User: This site mixes exposed hydrophobic side chains with acidic loop residues and backbone groups that need hydrogen-bond partners. How can an antibody cover the greasy parts without stranding the polar ones? The target is a DUF1659 domain-containing protein from Oscillospiraceae, and the binder is an Fv.

Target sequence: MDIEYLLKKSCISLEGQAFTTYGIAAVELRSRKTQFEITDVSLDKAFVSNLVKILNSSKIEICHFSEVVTDELNK

Starting Fv: VH: QVQLVQSGAEVKKPGASVKVSCKAFGYTFTDYSIHWVRQAPGQGLEWVGWIQPEVGITNYAQKFQGRVTMTRDTSISTAYMELSRLRSDDTAVYYCARSDFIYLGFTIWGQGTMVTVSS VL: DIQMTQSPSSVSASVGDRVTIACRASESISNFLNWYQQRPGKAPQLLIYAASNLQSGVPSRFSGSGSGTDFTLTINSLQPEDFATYYCQQSLRHRYTFGGGTKLEIK

The two are predicted to dock like this:
Amino acid sequence: MDIEYLLKKSCISLEGQAFTTYGIAAVELRSRKTQFEITDVSLDKAFVSNLVKILNSSKIEICHFSEVVTDELNK
Amino acid sequence: QVQLVQSGAEVKKPGASVKVSCKAFGYTFTDYSIHWVRQAPGQGLEWVGWIQPEVGITNYAQKFQGRVTMTRDTSISTAYMELSRLRSDDTAVYYCARSDFIYLGFTIWGQGTMVTVSS
Amino acid sequence: DIQMTQSPSSVSASVGDRVTIACRASESISNFLNWYQQRPGKAPQLLIYAASNLQSGVPSRFSGSGSGTDFTLTINSLQPEDFATYYCQQSLRHRYTFGGGTKLEIK
Repeated sequence: MDIEYLLKKSCISLEGQAFTTYGIAAVELRSRKTQFEITDVSLDKAFVSNLVKILNSSKIEICHFSEVVTDELNK
Repeated sequence: QVQLVQSGAEVKKPGASVKVSCKAFGYTFTDYSIHWVRQAPGQGLEWVGWIQPEVGITNYAQKFQGRVTMTRDTSISTAYMELSRLRSDDTAVYYCARSDFIYLGFTIWGQGTMVTVSS
Repeated sequence: DIQMTQSPSSVSASVGDRVTIACRASESISNFLNWYQQRPGKAPQLLIYAASNLQSGVPSRFSGSGSGTDFTLTINSLQPEDFATYYCQQSLRHRYTFGGGTKLEIK
């Protein structure tokens, strides 16, 4: 199963004001379907973008996705 | 009636561990992050860390890295904070609190759990 | 980690006064700053999120302002129930930090 990790932007609207948070989706390339998603990882886009880069460059298996995110949050 | 109910007060000796529970009522437990915040007697608030209950990812304050473990049991809507190698300056009230998003504030607080560490 | 500095550490004021409490972040946190009220013997309560938004149920005499590094909480027409300690807290960086607190005493 070939997985690509993508930055996922989520918006919440409170009293007409938008707030953006960033998560990561694991997408199966052949089917183009999201297999798993971690939402609301951080408000820091640069931090989450770097996580996406690490996950893709190391070809992290989907069963280790949550562990890698936790490890990077705690560095 | 959304609420967080914590386990009772603990008295521990230095070097021991403590595990505080936080049970959620009135909402879908896995939809919201749980934060832990402590307050030593007469002192300010100190963030300890958080857990996202759905997937179990955690984030700890650097001061507590290596000594704190946050877990949850989704079947009973309960979060846990375990602090090991206790010392007297860990004496504090430990709160759990819910946030709708990781970063939009803590809207629901537990009643607090007093942990006393004394020889 | 981002350090949050509150001033003053304590303030005494009379019912009806206007009180302003300051909070400064060691680096820009945009508007990701929350304010909490803690009455003696009680858990903290969220007053204001994202610098200026009142939490549901909070009286309109409370207001927040600021962005970047400098933030203020203002209480207009102080009431006896406002005797409490107030904390700011940054929520931008993934390791959150609270300010040291400001104790408000009513005279």

Reply: It needs to match each kind of surface with suitable chemistry. Every structure and effect described here comes from computational prediction, not measurement. Numbering is sequential along each chain; binder residues are marked heavy or light, and all others belong to the target.

At the start, CDR-H2 lies against target F36, I38 and the helix spanning S66 to N74. CDR-H3 reaches target I12 and D40, while the light chain meets target L14, F19, L43, D44, F47 and the C-terminus.

User: What does heavy I57V + heavy Y103F do?

Reply: Heavy I57 in CDR-H2 rests against target I38, S66 and V69, while heavy Y103 in CDR-H3 has no consistent partner. The pair is predicted to be beneficial and becomes the parent, the design on which the next trial builds. Heavy V57 keeps the same contacts, and heavy F103 meets target V41, S42 and L43. Losing the hydroxyl probably makes the ring easier to bury, though this trial cannot separate the substitutions.

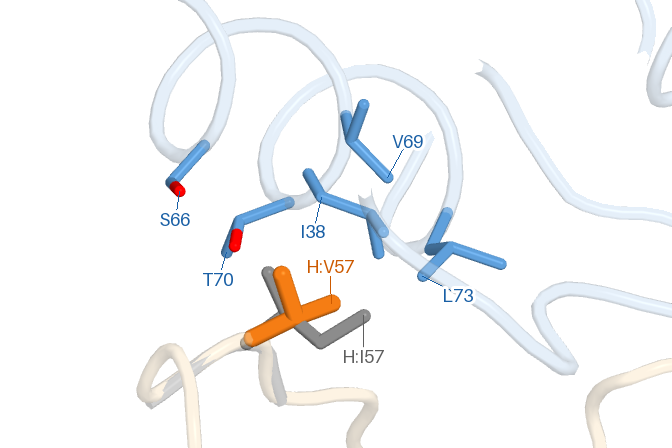
Heavy I57V beside target I38, S66 and V69, with the old side chain gray, the new one orange and target residues blue. Dashes in these pictures mark polar contacts in a single prediction; the description keeps to bonds found in a majority of the models.

User: What about heavy G56Y?

Reply: Heavy G56 in CDR-H2 only grazes target T70. Tyrosine is expected to enhance affinity greatly, and it is kept. Heavy Y56 merely brushes target S66 and T70, so its own contacts do not explain the gain. The backbone of heavy V55 acquires a hydrogen bond to target S66, suggesting that the loop settles more favorably.

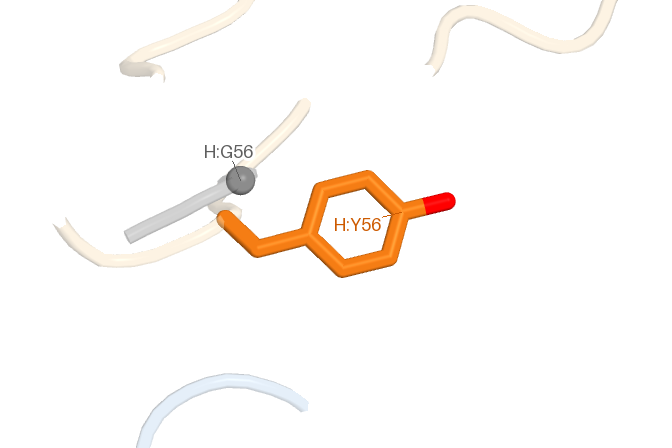
Heavy G56Y, with no target residue near enough to be drawn.

User: How does light R95I fare?

Reply: Light R95 in CDR-L3 lies against target N74 and hydrogen-bonds to the backbone of N74 and K75. The variant severely underperforms in silico, so the parent stays. No reliable bound arrangement emerges. Isoleucine cannot donate side-chain hydrogen bonds, which plausibly removes an anchor at the target's C-terminus.

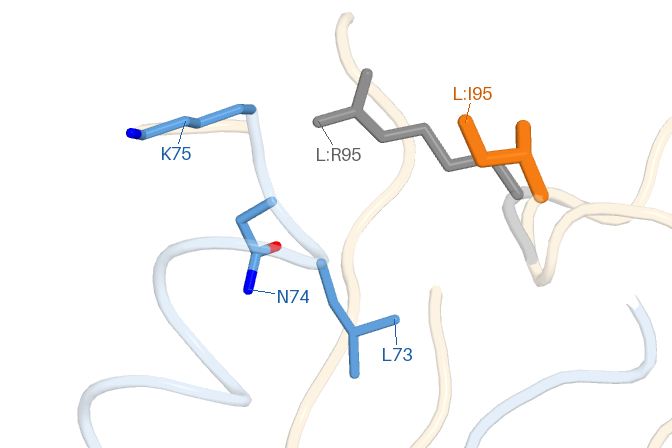
Light R95I beside target L73, N74 and K75.

User: And heavy N59F?

Reply: Heavy N59 in CDR-H2 sits against target L73. This substitution is predicted to be strongly deleterious and is dropped. The phenylalanine contacts target L73 and N74, but light H94 loses its hydrogen bond to the target L73 backbone. A bulky nonpolar group here may disturb the neighboring polar contacts.

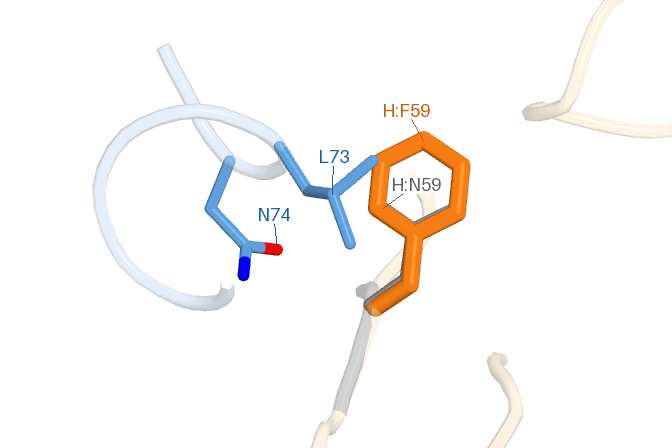
Heavy N59F beside target L73 and N74.

User: What happens with light H94M?

Reply: Light H94 in CDR-L3 touches target F47 and L73 as well as making that backbone bond. Methionine is predicted to diminish binding sharply, leaving the parent in place. It only skims target V41. Heavy N59 gains hydrogen bonds to target L73 and N74, but heavy Q52 and light R95 lose theirs to the backbone of target D40 and K75, respectively. Histidine seems to suit this spot because its ring can both pack and hydrogen-bond.

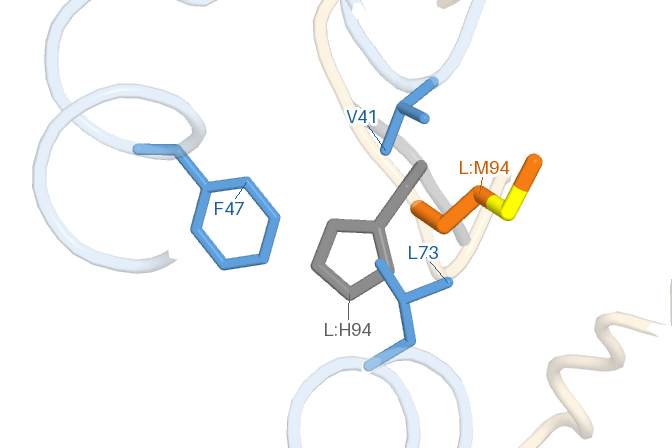
Light H94M beside target V41, F47 and L73.

User: What comes of heavy F101G + heavy I102N + light N31T?

Reply: In CDR-H3, heavy F101 contacts target I12 and heavy I102 contacts target D40; light N31 in CDR-L1 grazes target Q17. The combination is expected to reduce affinity and is not kept. Heavy G101 scarcely reaches target I12 and D40, heavy N102 hydrogen-bonds with target D40, and light T31 has no lasting contact. Target F19 trades light F32 for heavy L104 and light Y49. The polar bonds may not repay the lost aromatic packing, but no single substitution can be blamed.

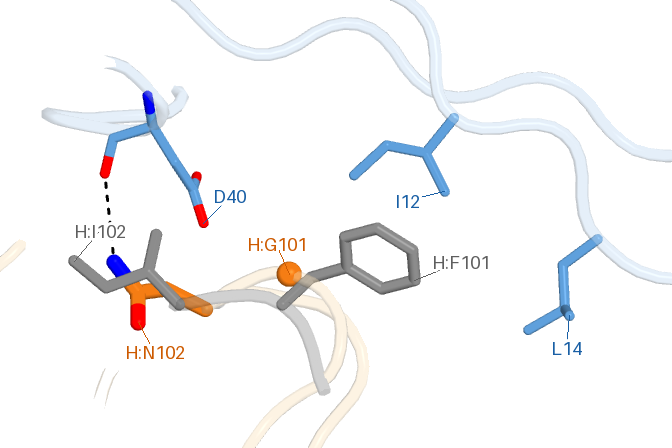
Heavy I102N and heavy F101G beside target I12, L14 and D40.

User: What does light N53P do?

Reply: Light N53 in CDR-L2 hydrogen-bonds to target Q17. The change is predicted to be neutral, and the parent is retained. Proline gives up the bond and stays only marginally in touch with target Q17. That bond probably contributes little, perhaps because water can replace it.

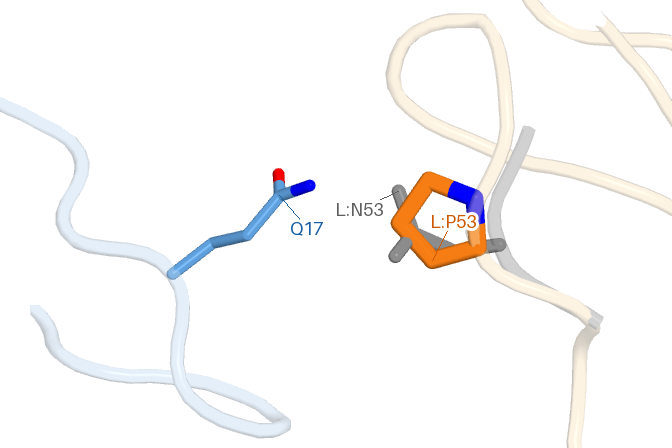
Light N53P beside target Q17.

User: How about heavy F103Y?

Reply: In this parent, heavy F103 lies against target T21 and L43. Restoring tyrosine underperforms by a wide margin in silico, so phenylalanine stays. Heavy Y103 holds only target L43, and light F32 loses target F19. This isolates the hydroxyl, which likely carries a cost when placed among nonpolar groups, and suggests that heavy Y103F contributes to the first trial's gain.

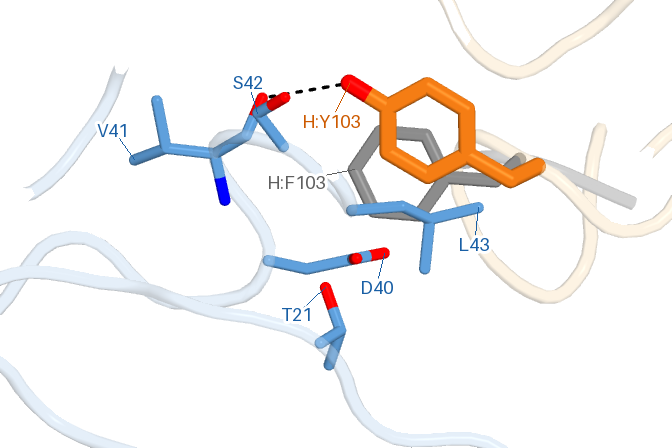
Heavy F103Y beside target T21, V41, S42 and L43.

User: And heavy F101Q + light H94M + light R95S?

Reply: Heavy F101 covers target I12, light H94 engages target F47 and L73, and light R95 bonds to the backbone of target N74 and K75. Together the substitutions are predicted to be highly deleterious, and they are discarded. The modelled complex is too uncertain to assign contacts. The result agrees with the earlier single substitutions at both light positions, but says nothing separate about heavy Q101.

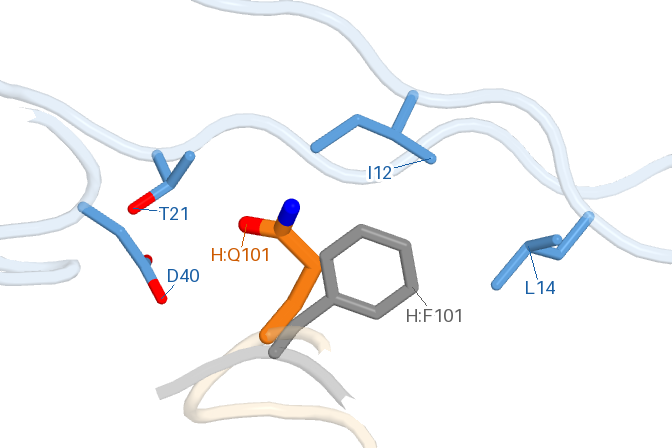
Heavy F101Q beside target I12, L14, T21 and D40.

User: What is the effect of heavy W50Y + light Y49M?

Reply: Heavy W50 in CDR-H2 presses on target L73, and the framework residue light Y49 brushes target L14 and E15. This pair is predicted to diminish binding, so the parent stands. Heavy Y50 makes only glancing contact with target V41 and L73, while light M49 meets target L14 as heavy L104 loses it. Heavy N59 gains hydrogen bonds to target L73 and N74, and heavy Q52 loses its bond to the target T39 backbone. The smaller ring may cover target L73 less well, though either substitution could be responsible.

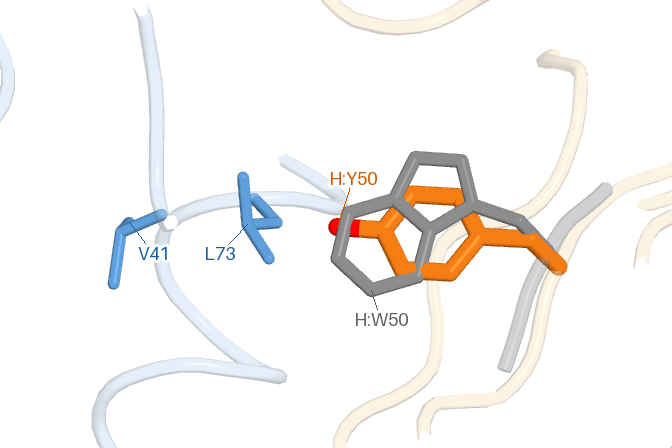
Heavy W50Y beside target V41 and L73.

User: What about light L92Y?

Reply: Light L92 in CDR-L3 rests on target L43. Tyrosine outperforms it in silico and joins the parent. The new ring touches target L43 only lightly, so the contacts offer no clear explanation.

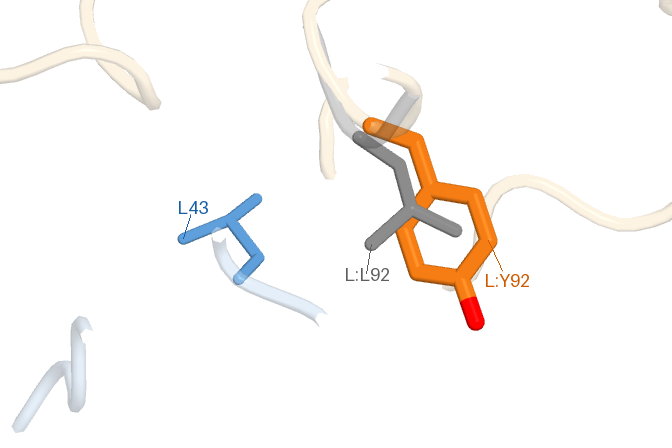
Light L92Y beside target L43.

User: How does heavy I102L + heavy F103S + heavy L104F fare?

Reply: Heavy I102 now contacts target D40, S42 and L43, with its backbone hydrogen-bonded to D40. Heavy F103 nestles among target I12, L14, F19 and L43, and heavy L104 touches target L14. The set is expected to reduce affinity substantially and is left behind. No dependable pose is found. Placing a small polar serine in that hydrophobic cluster is a plausible cause, but both neighbors change too.

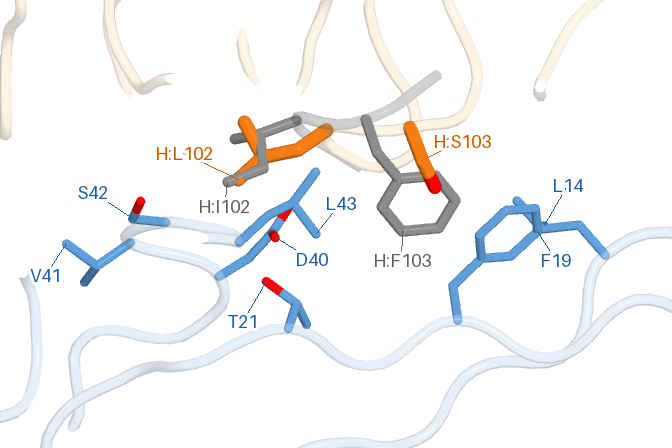
Heavy I102L and heavy F103S beside target L14, F19, D40 and L43.

User: What happens with heavy N59I + heavy F103V + light H94V?

Reply: Heavy N59 touches target L73, heavy F103 fills the hydrophobic cluster, and light H94 engages target F47 and L73. The trio is predicted to be deleterious, so the parent is unchanged. Heavy I59 keeps target L73, heavy V103 reaches only target F19 and L43, and light V94 meets target V41 and F47 without a hydrogen bond. Some packing appears elsewhere, but heavy W50 loses target L73 and heavy Q52 loses its bonds to the target T39 and D40 backbone. The valines may be too small to replace the rings, although their effects are not isolated.

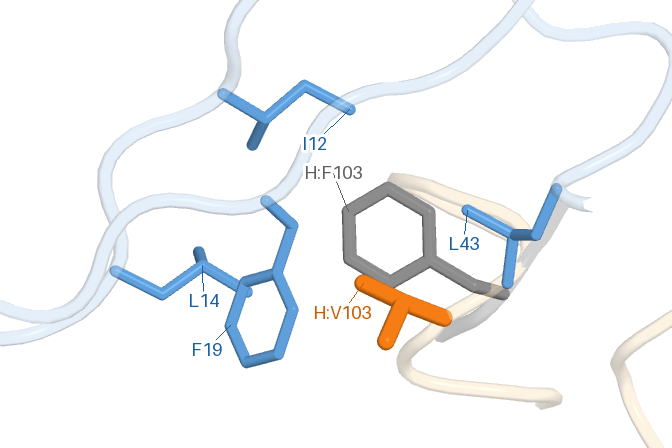
Heavy F103V beside target I12, L14, F19 and L43.

User: And heavy T58S + light F32Y + light Y96L?

Reply: Heavy T58 in CDR-H2 hydrogen-bonds through its backbone to target T70 and N74. Light F32 in CDR-L1 contacts target F19 and L43, while light Y96 in CDR-L3 has no regular target partner. This set is predicted to boost binding, and all three carry forward. Heavy S58 preserves the backbone bonds, light Y32 keeps only target L43, and light L96 still lacks a stable contact.

Elsewhere, heavy Y60, light Y49 and light Y92 gain packing against target N74, F19 and L43, respectively, while some heavy-chain packing on target V69, D40 and S42 lapses. The interface may settle into a better overall fit, with no one substitution clearly responsible.

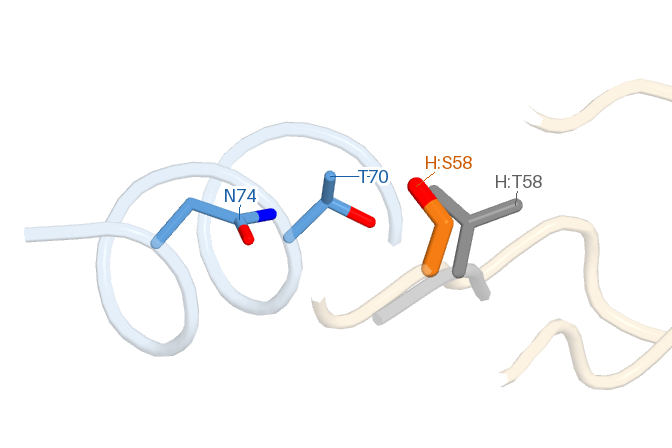
Heavy T58S beside target T70 and N74.

User: What does heavy F103Y do in this parent?

Reply: Heavy F103 contacts target I12, L14, F19 and L43. Tyrosine is again expected to reduce affinity greatly and is rejected. It retains only target L43, which heavy I102 and light Y92 both lose. Heavy L104 picks up target F19 and light Y49 picks up target L14, apparently without compensating. The hydroxyl probably keeps the ring from seating in the cluster.

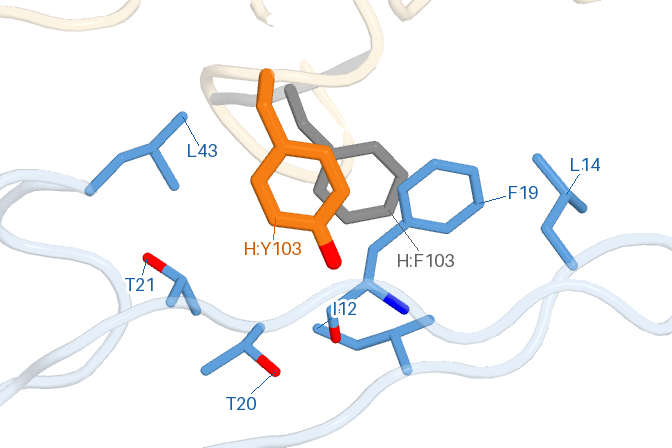
Heavy F103Y beside target I12, L14, F19 and L43.

User: How about heavy V57P?

Reply: Heavy V57 lies against target I38 and S66. In silico, proline underperforms badly, so valine remains. The binder cannot be placed with confidence. Since isoleucine and valine both fit here, proline may distort CDR-H2 by restricting the backbone and removing its amide hydrogen.

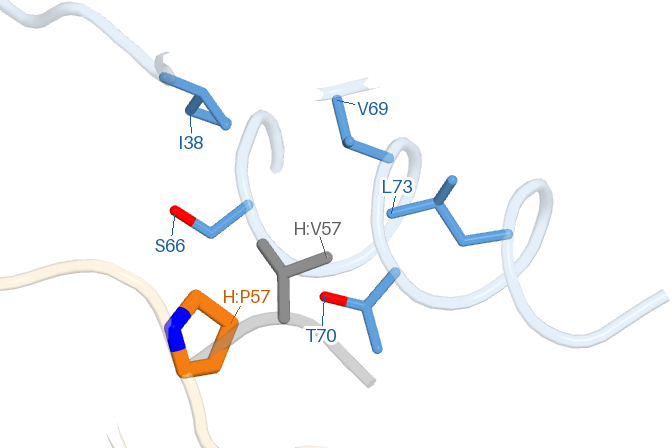
Heavy V57P beside target I38, S66 and V69.

User: Which design is best overall, and what does this target want from a binder?

Reply: The best carries heavy G56Y + I57V + T58S + Y103F and light F32Y + L92Y + Y96L. It far outperforms the starting Fv in silico, and its interface is predicted with confidence.

Final Fv: VH: QVQLVQSGAEVKKPGASVKVSCKAFGYTFTDYSIHWVRQAPGQGLEWVGWIQPEVYVSNYAQKFQGRVTMTRDTSISTAYMELSRLRSDDTAVYYCARSDFIFLGFTIWGQGTMVTVSS VL: DIQMTQSPSSVSASVGDRVTIACRASESISNYLNWYQQRPGKAPQLLIYAASNLQSGVPSRFSGSGSGTDFTLTINSLQPEDFATYYCQQSYRHRLTFGGGTKLEIK

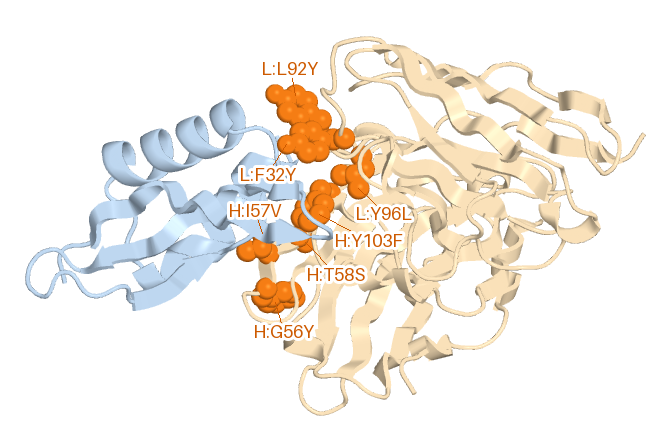
The whole final complex, with the target pale blue, the binder pale orange and side chains that differ from the start as orange spheres.

The predictions favor phenylalanine at heavy 103 against target I12, L14, F19 and L43, flanked by hydrophobic heavy F101, I102 and L104. At the target's C-terminus, they favor light H94 and light R95, whose side chains hydrogen-bond to the target backbone, with compact heavy N59 and probably the broad ring of heavy W50 against target L73. In the model, heavy Q52 also bonds to the backbone of target T39 and D40, and light R93 forms a salt bridge with target D44, though neither is tested by substitution.

Tyrosine is favored at heavy 56 and light 92, for less evident reasons, and a branched aliphatic residue fits heavy 57. Light 53 tolerates losing its hydrogen bond. The predictions argue against a hydroxyl or, less certainly, a small side chain at heavy 103, a bulky ring at heavy 59, proline at heavy 57, and nonpolar replacements for light H94 or light R95.